# Antibody variants against a Nostoc response regulator

This site on a Nostoc response regulator places hydrophobic side chains and acidic groups along one helix, with loops nearby. An antibody Fv has to cover the nonpolar surface without stranding those charges away from water or a partner. All structures and binding effects described here come from prediction rather than measurement.

Target sequence: MPIPNTSTLEGLRVLVVDDDLDSCTWMTCLLEFYGIEVHSTFTVHQALATFVELRPDLVLSDIAMPGEDGYSLLRQIRQIEDRLDKSTPVIAVTGLGKLEARFSKLQARFDQWLLKPVDIDELIRAIAHLTGRSILISELTSSY

Starting Fv: VH: QVQLQESGPGLVKPSETLSLTCTVSGFSIDGYIWHWVRQAPGKGLEWLGVILGGELTKFNTPFTSRLTISVDTSKNQFSLKLSSVTAADTAVYYCARRSERVVSHWGQGTLVTVSS VL: EIVLTQSPDFQSVTPKEKVTITCRASQSVSYLLHWYQQKPDQSPKLLIKHASTLASGIPSRFSGSGSGTDFTLTINSLEAEDAATYYCQQLQKYRMTFGQGTKLEIK

This is the structural model for those sequences.
């Protein structure tokens, strides 16, 4: 019988990828409120190296980054996973000004797509769903 | 350029509620992480709690039943309420902005005295 | 909760000398240990972030080192304006903890 002292998400390992330091800081603090072990990276290169070493339960990636972007990250993760017969959930995060007509095809390649500013409950529900965890109503901001 | 300023009554009677407001200029409160910290006279710094962008709050364990932190986005302010105060709650109260797992900005501090 | 223990609690120092203050964490905080200076009747002021990175506008006579559980703040060639109380601080997830402080006075 689970008795939540913190969260049903306790102990998940999440890789956050965003080139904006303030966004990474905010996201890290938010996820840690739920007991998640967060690893933050600022480039696709760092993210790939960390992904291989850490083997996270989920990847949360911004799309628009200097150099390689979140689509490049997703592609390379899937290439690695083809050899391992694994499929790590990848959530994309993007701003409204970056939506284009071609996004519908690329959006479907991500496990979930979230718009900035990120809705906390939508994010937490997506993480729980994609990692096979249940979420309690008391763990959602909308319950207050 | 970022400025934080605490305001509120400097004297509060025992058993009443201590209420403070932090006015933020230079940054929108949304999308950032805001803390309350206090310092009793002659003592060290004590963390009270945190609010993320006006929605999620966490409190230091001793204050869980007495502390409320809230945001008024339209005024770019966040507030502290501490109920059932005693003399032990006499302190300088600071609002603070967190960045990069560090406090990057502090308010000027306001002394609140709990006395009859 | 992570407890931070500073040493010494108090030190009286001659100008131009080197000052060393230590902070020991009860468990590893990686590089996430920060130093603040607080003068009487003022707010704390960030000196060093992430163990060794000098905050904007802080004189180069201040430096920090360490990782894991043992950290050091160094003031090379102390100046009179450096008389203050110094605190180490960490942010484990959303919780802050502070060292008890080290008060420096000028002889």
């Amino acid at each position: 019988m689970p008795i939540p002292n913190t969260s049903t998400l306790e102990g998940l390992r999440v890789l956050v990828v965003d080139d904006d330091l303030d966004s990474c800081t905010w996201m890290t603090c938010l996820l840690e409120f739920y007991g998640i072990e967060v690893h933050s990276t600022f480039t696709v290169h760092q993210a790939l190296a960390t992904f291989v070493e850490l083997r996270p339960d989920l990847v949360l990636s911004d799309i628009a980054m200097p150099g390689e972007d979140g689509y490049s990250l997703l592609r390379q993760i899937r290439q690695i996973e083809d050899r391992l017969d694994k499929s790590t959930p990848v959530i994309a995060v993007t701003g409204l000004g970056k939506l284009e007509a071609r996004f519908s095809k690329l959006q479907a390649r991500f496990d979930q797509w979230l718009l900035k500013p990120v809705d906390i409950d939508e994010l937490i529900r997506a993480i729980a769903h994609l990692t096979g965890r249940s979420i309690l109503i008391s763990e959602l901001t909308s319950s207050y | 350029q970022v400025q934080l300023q605490e305001s509120g009554p400097g004297l509060v009677k025992p058993s009443e509620t201590l209420s403070l407001t932090c006015t933020v200029s230079g940054f929108s409160i949304d999308g950032y992480i805001w803390h309350w910290v206090r310092q009793a006279p002659g003592k060290g710094l004590e963390w009270l709690g945190v609010i993320l962008g006006g929605e999620l709050t966490k409190f230091n364990t001793p204050f869980t039943s007495r502390l409320t932190i809230s945001v008024d986005t339209s005024k770019n302010q966040f507030s502290l309420k501490l109920s059932s105060v005693t003399a032990a709650d006499t302190a300088v109260y600071y609002c603070a902005r967190r960045s990069e797992r560090v406090v990057s900005h502090w308010g000027q501090g306001t002394l609140v005295t709990v006395s009859s | 909760e992570i407890v931070l223990t500073q040493s010494p609690d108090f030190q009286s120092v001659t100008p131009k000398e080197k000052v060393t203050i230590t902070c020991r964490a009860s468990q590893s905080v990686s590089y996430l240990l920060h130093w603040y200076q607080q003068k009487p009747d003022q707010s704390p002021k960030l000196l060093i972030k992430h163990a060794s990175t000098l905050a904007s506008g802080i004189p180069s006579r201040f430096s920090g080192s360490g990782s894991g559980t043992d950290f050091t703040l160094t003031i090379n060639s102390l100046e009179a304006e450096d008389a203050a109380t110094y605190y180490c601080q960490q942010l484990q997830k959303y919780r802050m903890t502070f060292g008890q402080g080290t008060k420096l006075e000028i002889k």

Numbering is sequential along each chain and follows no antibody scheme. Binder residues carry the label VH or VL.

In the starting model, VH I33 and VH L52 cover a target patch formed by T25, W26, C29, L30 and F33. On either side, VH R97 and VH R101 form salt bridges with target D22 and E32, respectively. Each candidate makes one swap in the running best, initially this starting design, and is compared with it.

1. E to R at VH position 55 gives a large predicted gain. The glutamate, in CDR-H2, only grazes target T141, whereas the arginine forms a backbone-to-backbone hydrogen bond with target M1. VH K58 also gains a hydrogen bond to the backbone of target F33, while VH I33 loses contact with target W26. Since the bond to M1 uses no side-chain atoms, the benefit may come from how the loop settles, or from removing a negative charge near an acidic target. The swap is carried forward.

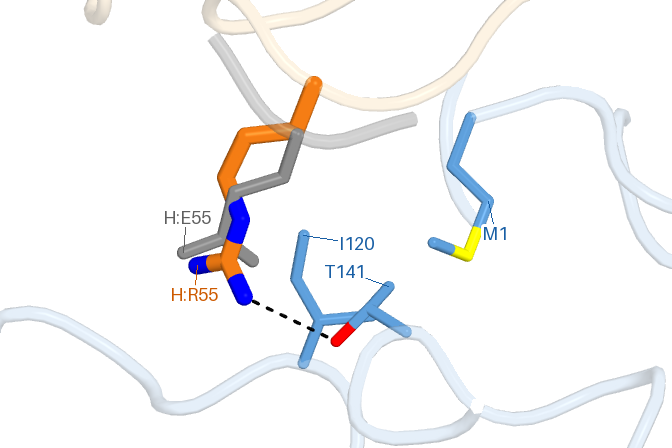
VH E to R at position 55 beside target M1, I120 and T141, with the old side chain gray, the new one orange and target residues blue. Only one of the repeated predictions is pictured each time, with dashes for its possible hydrogen bonds; the text goes by what most predictions agree on, which may be fewer bonds.

2. With L to I at VH position 52, the predicted effect is strongly negative. The leucine in CDR-H2 rests against target W26, C29, L30 and F33, and the isoleucine variant cannot be placed reliably. The two side chains are the same size, so shape is the likely cause: branching next to the backbone may fit this patch poorly. Leucine stays.

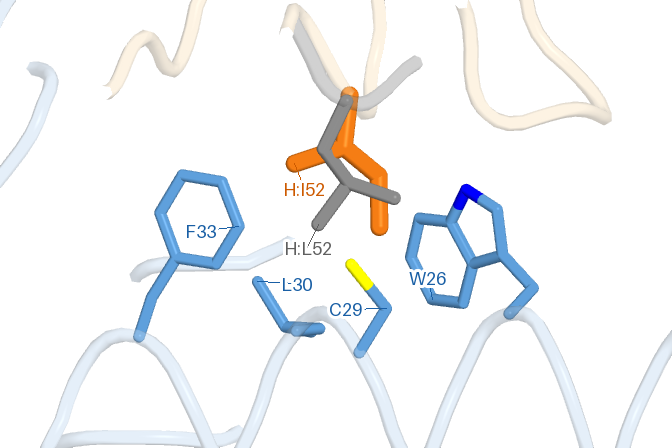
VH L to I at position 52, with target W26, C29, L30 and F33.

3. The candidate with K to F at VL position 93 outperforms the running best in silico. The CDR-L3 lysine lies against target E32 without forming a salt bridge, and phenylalanine keeps that contact while reaching target G35. A flat ring plausibly suits the backbone that a glycine leaves exposed. Elsewhere, VH I33 regains target W26, the salt bridge from VH R97 to target D22 shows up again, and the VH E100 backbone bonds to target T25, although VH T57 loses a backbone hydrogen bond with target I3. This becomes the running best.

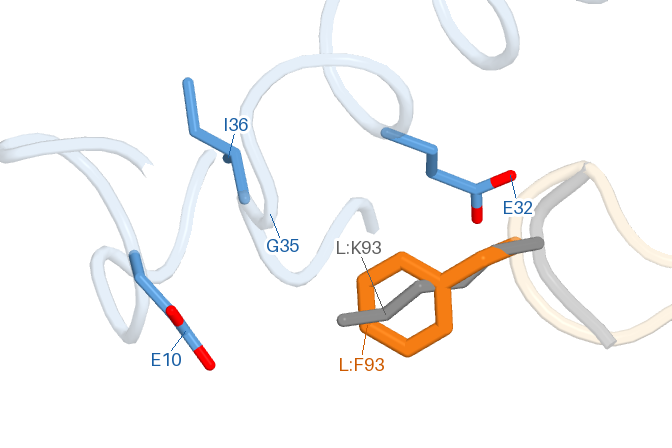
VL K to F at position 93, with target E10, E32, G35 and I36.

4. Swapping Q to S at VL position 92 is predicted to impair binding severely. This CDR-L3 glutamine has no lasting contact with the target, and serine merely brushes target E32. However, VL F93 leaves target G35, VH I33 leaves target W26, and VH E100 loses its bond to target T25, while VH T57 recovers its bond to target I3. Glutamine may therefore support the loops indirectly, and it is retained.

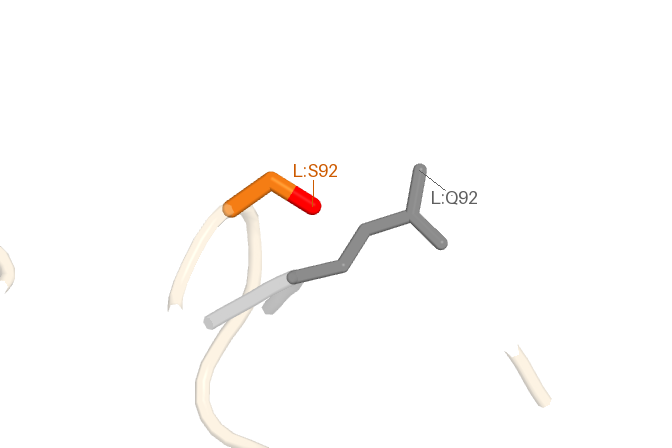
VL Q to S at position 92, with no target residue near enough to draw.

5. R to W at VH position 98 is far inferior by the score. The arginine, in CDR-H3, leans on target C29, while the tryptophan variant yields no trustworthy model of the complex. A rigid double ring may not fit where a slender, flexible chain does. The running best is unchanged.

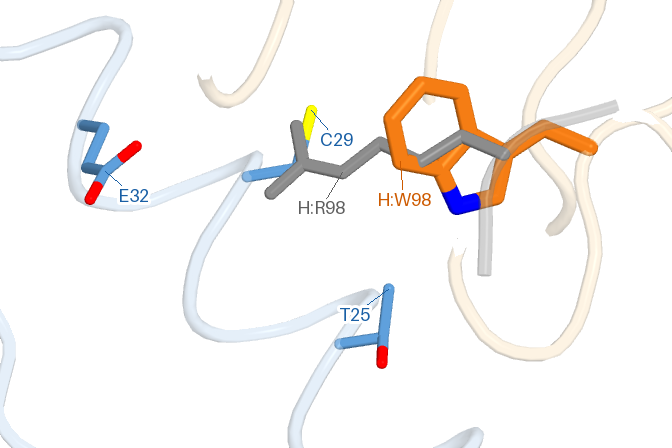
VH R to W at position 98, with target T25, C29 and E32.

6. D to L at VH position 30 brings a large predicted loss. The CDR-H1 aspartate makes only glancing contact with target W26, and the leucine variant's placement is uncertain. The contacts do not explain a loss of this size. The swap is dropped.

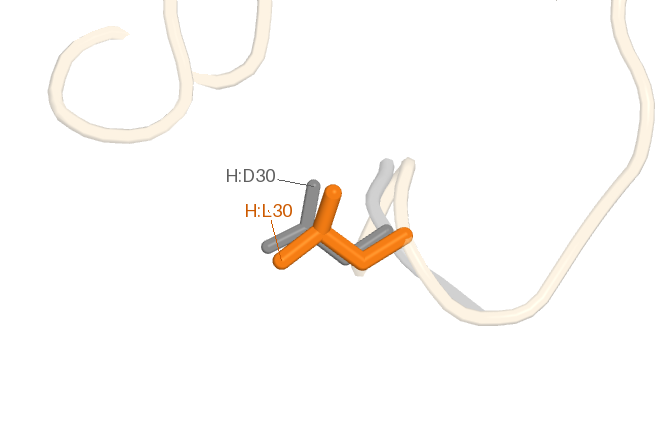
VH D to L at position 30, laid onto the earlier design's pose, with no target residue within drawing range.

7. For R to Y at VH position 97, the predicted effect is sharply negative. The arginine at the start of CDR-H3 pairs with target D22, and with tyrosine no dependable binding arrangement emerges. Tyrosine can donate a hydrogen bond but cannot balance the aspartate's charge, which probably accounts for the loss. Arginine stays.

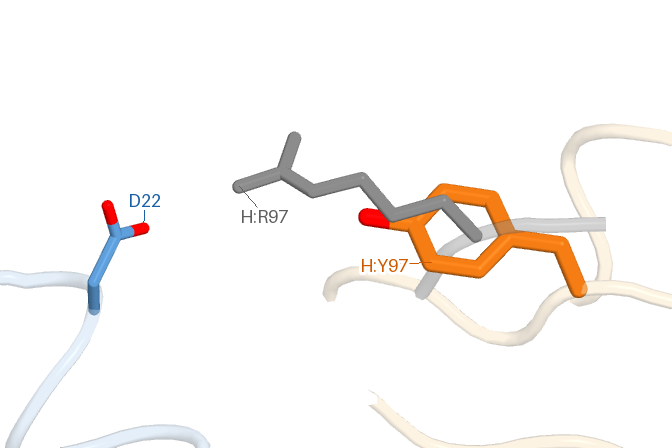
VH R to Y at position 97, with target D22.

8. T to F at VH position 57 leaves predicted binding about the same. Both residues bond through the CDR-H2 backbone to that of target M1, and the ring adds packing against target M1 and P2. Meanwhile, VH I33 loses target W26 and VH E100 loses its bond to target T25. These changes may cancel, and the running best keeps threonine.

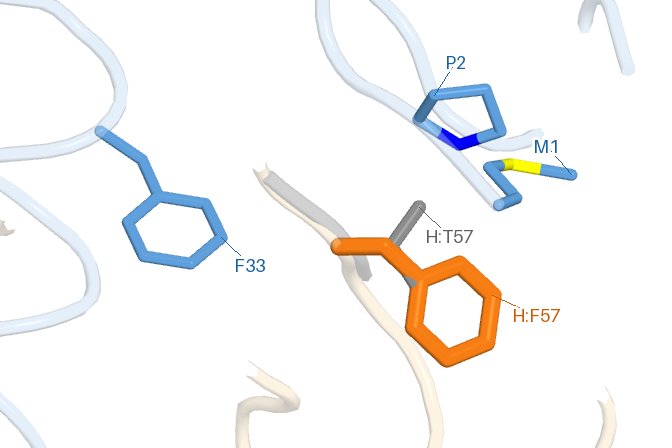
VH T to F at position 57, with target M1, P2 and F33.

9. The candidate with F to V at VL position 93 underperforms by a wide margin in silico. Phenylalanine spans target E32 and G35, whereas the valine model is too uncertain for its contacts to be read. Valine may simply be too short to cover the end of the helix. Phenylalanine remains.

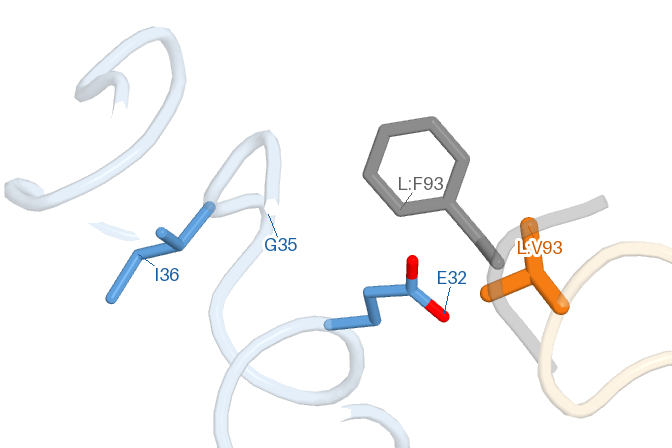
VL F to V at position 93, with target E32, G35 and I36.

10. R to N at VH position 101 is predicted to impair binding greatly. This CDR-H3 arginine forms the salt bridge with target E32, and the asparagine variant finds no convincing position on the target. Shorter and neutral, asparagine probably lacks both the reach and the charge for that role. The swap is set aside.

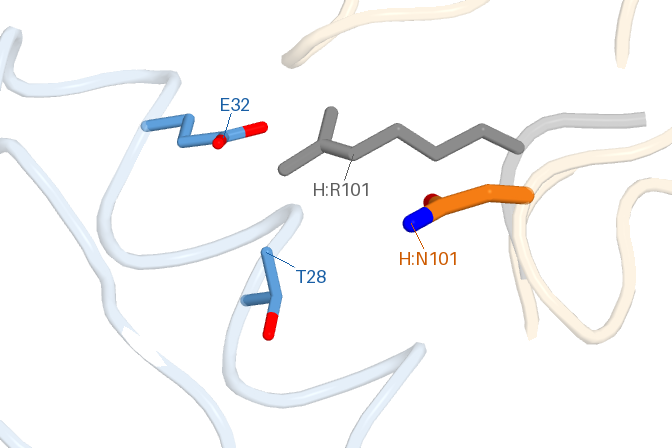
VH R to N at position 101, laid onto the earlier design's pose, with target T28 and E32.

11. I to P at VH position 33 is far superior by the score. The CDR-H1 isoleucine touches target T25, W26 and C29, and proline keeps only T25 and C29. Its neighbours engage more, however: VH F27 meets target D22, and VH Y32 and VH R98 both meet target T25. Packing is lost between VH L56 and target I120, and between VL F93 and target E32. Proline is compact and restricts the backbone, which may seat the loops better against the helix. This candidate becomes the running best.

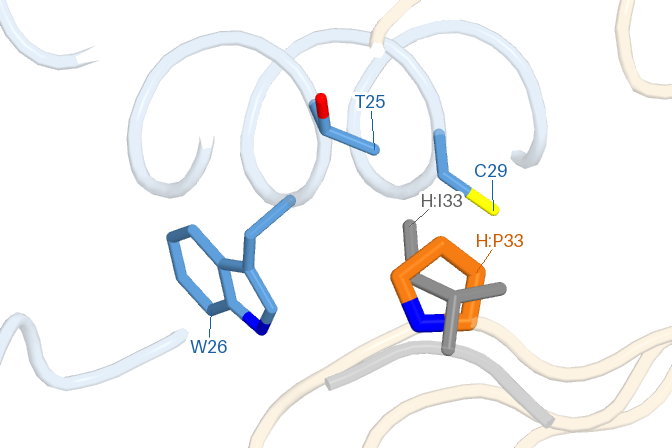
VH I to P at position 33, with target T25, W26 and C29.

12. With F to I at VL position 93, the predicted effect is roughly neutral. Phenylalanine now lies along target G35, I36 and E37, with its backbone bonded to target E32. Isoleucine keeps that bond and the G35 contact, so the ring's wider reach seems dispensable here. Its extra carbon may explain why it is tolerated where valine is not, but VH P33 is now present too, which confounds the comparison. Phenylalanine is kept.

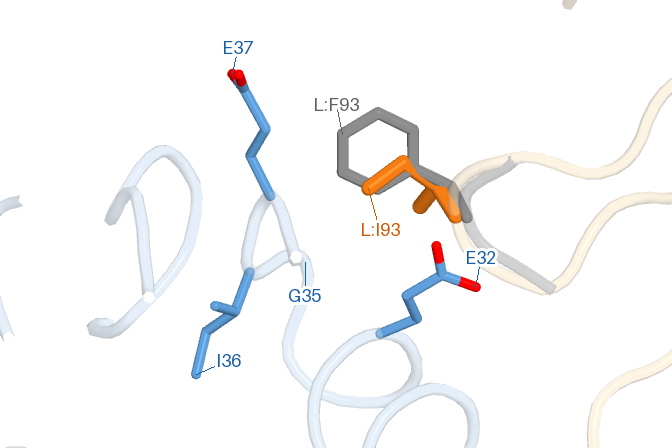
VL F to I at position 93, with target E32, G35, I36 and E37.

13. S to D at VH position 99 comes out about level with the running best in silico. The CDR-H3 serine skims target L21 and T25. Aspartate makes firmer contact with L21 but brings its negative charge close to target D22, and VH R98 loses target T25. Repulsion may offset the added packing. Serine stays.

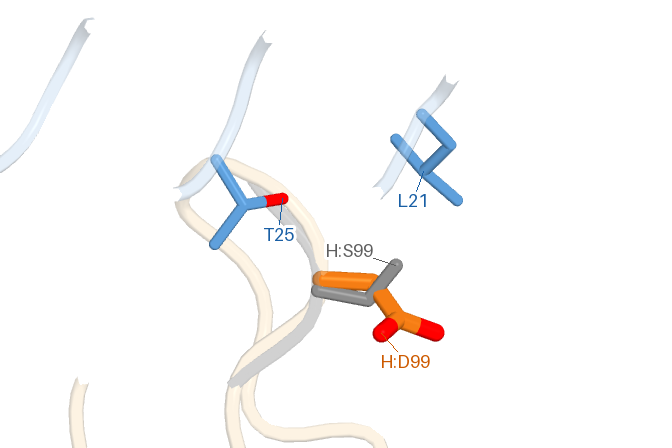
VH S to D at position 99, with target L21 and T25.

14. R to F at VH position 98 produces a large predicted loss. Arginine now rests on target T25 and C29, whereas phenylalanine makes no consistent contact. VH F27 and VH Y32 also part from target D22, and VH P33 from target T25. New hydrogen bonds from VH T57 and VH K58 to the target backbone do not compensate. Together with the tryptophan result, this suggests that aromatic bulk here disturbs the fit against the helix. Arginine is retained.

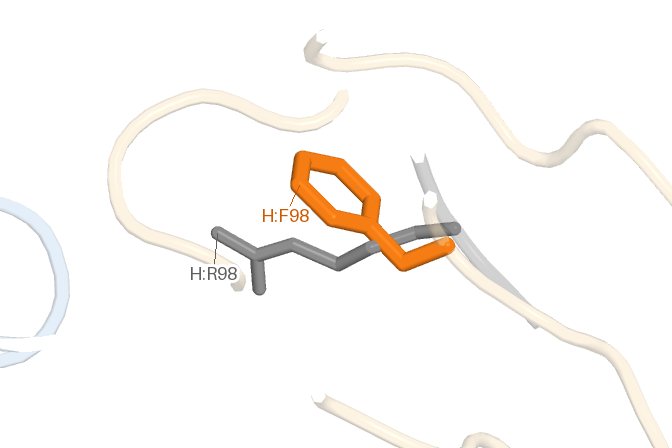
VH R to F at position 98, with the old binder laid onto the new pose and no target residue close enough to show.

The overall best is candidate 11, which combines E to R at VH position 55, K to F at VL position 93 and I to P at VH position 33. It far outperforms the starting design in silico, and its interface is modelled with confidence.

Final Fv: VH: QVQLQESGPGLVKPSETLSLTCTVSGFSIDGYPWHWVRQAPGKGLEWLGVILGGRLTKFNTPFTSRLTISVDTSKNQFSLKLSSVTAADTAVYYCARRSERVVSHWGQGTLVTVSS VL: EIVLTQSPDFQSVTPKEKVTITCRASQSVSYLLHWYQQKPDQSPKLLIKHASTLASGIPSRFSGSGSGTDFTLTINSLEAEDAATYYCQQLQFYRMTFGQGTKLEIK

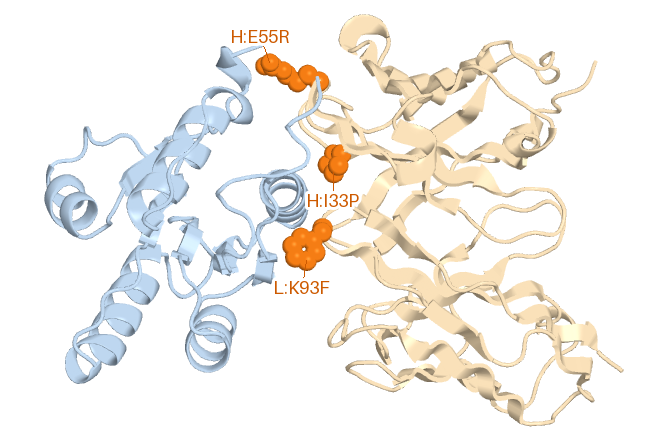
The whole final complex, with the target pale blue, the binder pale orange and side chains that differ from the start as orange spheres.

Against this target, the predictions favor a closely fitted hydrophobic centre flanked by positive charges. Leucine at VH 52 covers target W26, C29, L30 and F33, with VH V50, VH L56, VH K58 and VL Y94 also gathered around F33. Arginines at VH 97 and VH 101 pair with target D22 and E32, and VH E100 adds hydrogen bonds to target T25, T28 and S40.

Over target T25 and C29, the models prefer compact proline at VH 33 and flexible arginine at VH 98. At the edges, they favor arginine over glutamate at VH 55, near target M1 and T141, and phenylalanine or isoleucine at VL 93, against target G35. They disfavor isoleucine at VH 52, aromatic rings at VH 98, neutral replacements for the salt-bridging arginines and, in the background tested, valine at VL 93. They also favor keeping VH D30 and VL Q92, even though neither makes much contact with the target.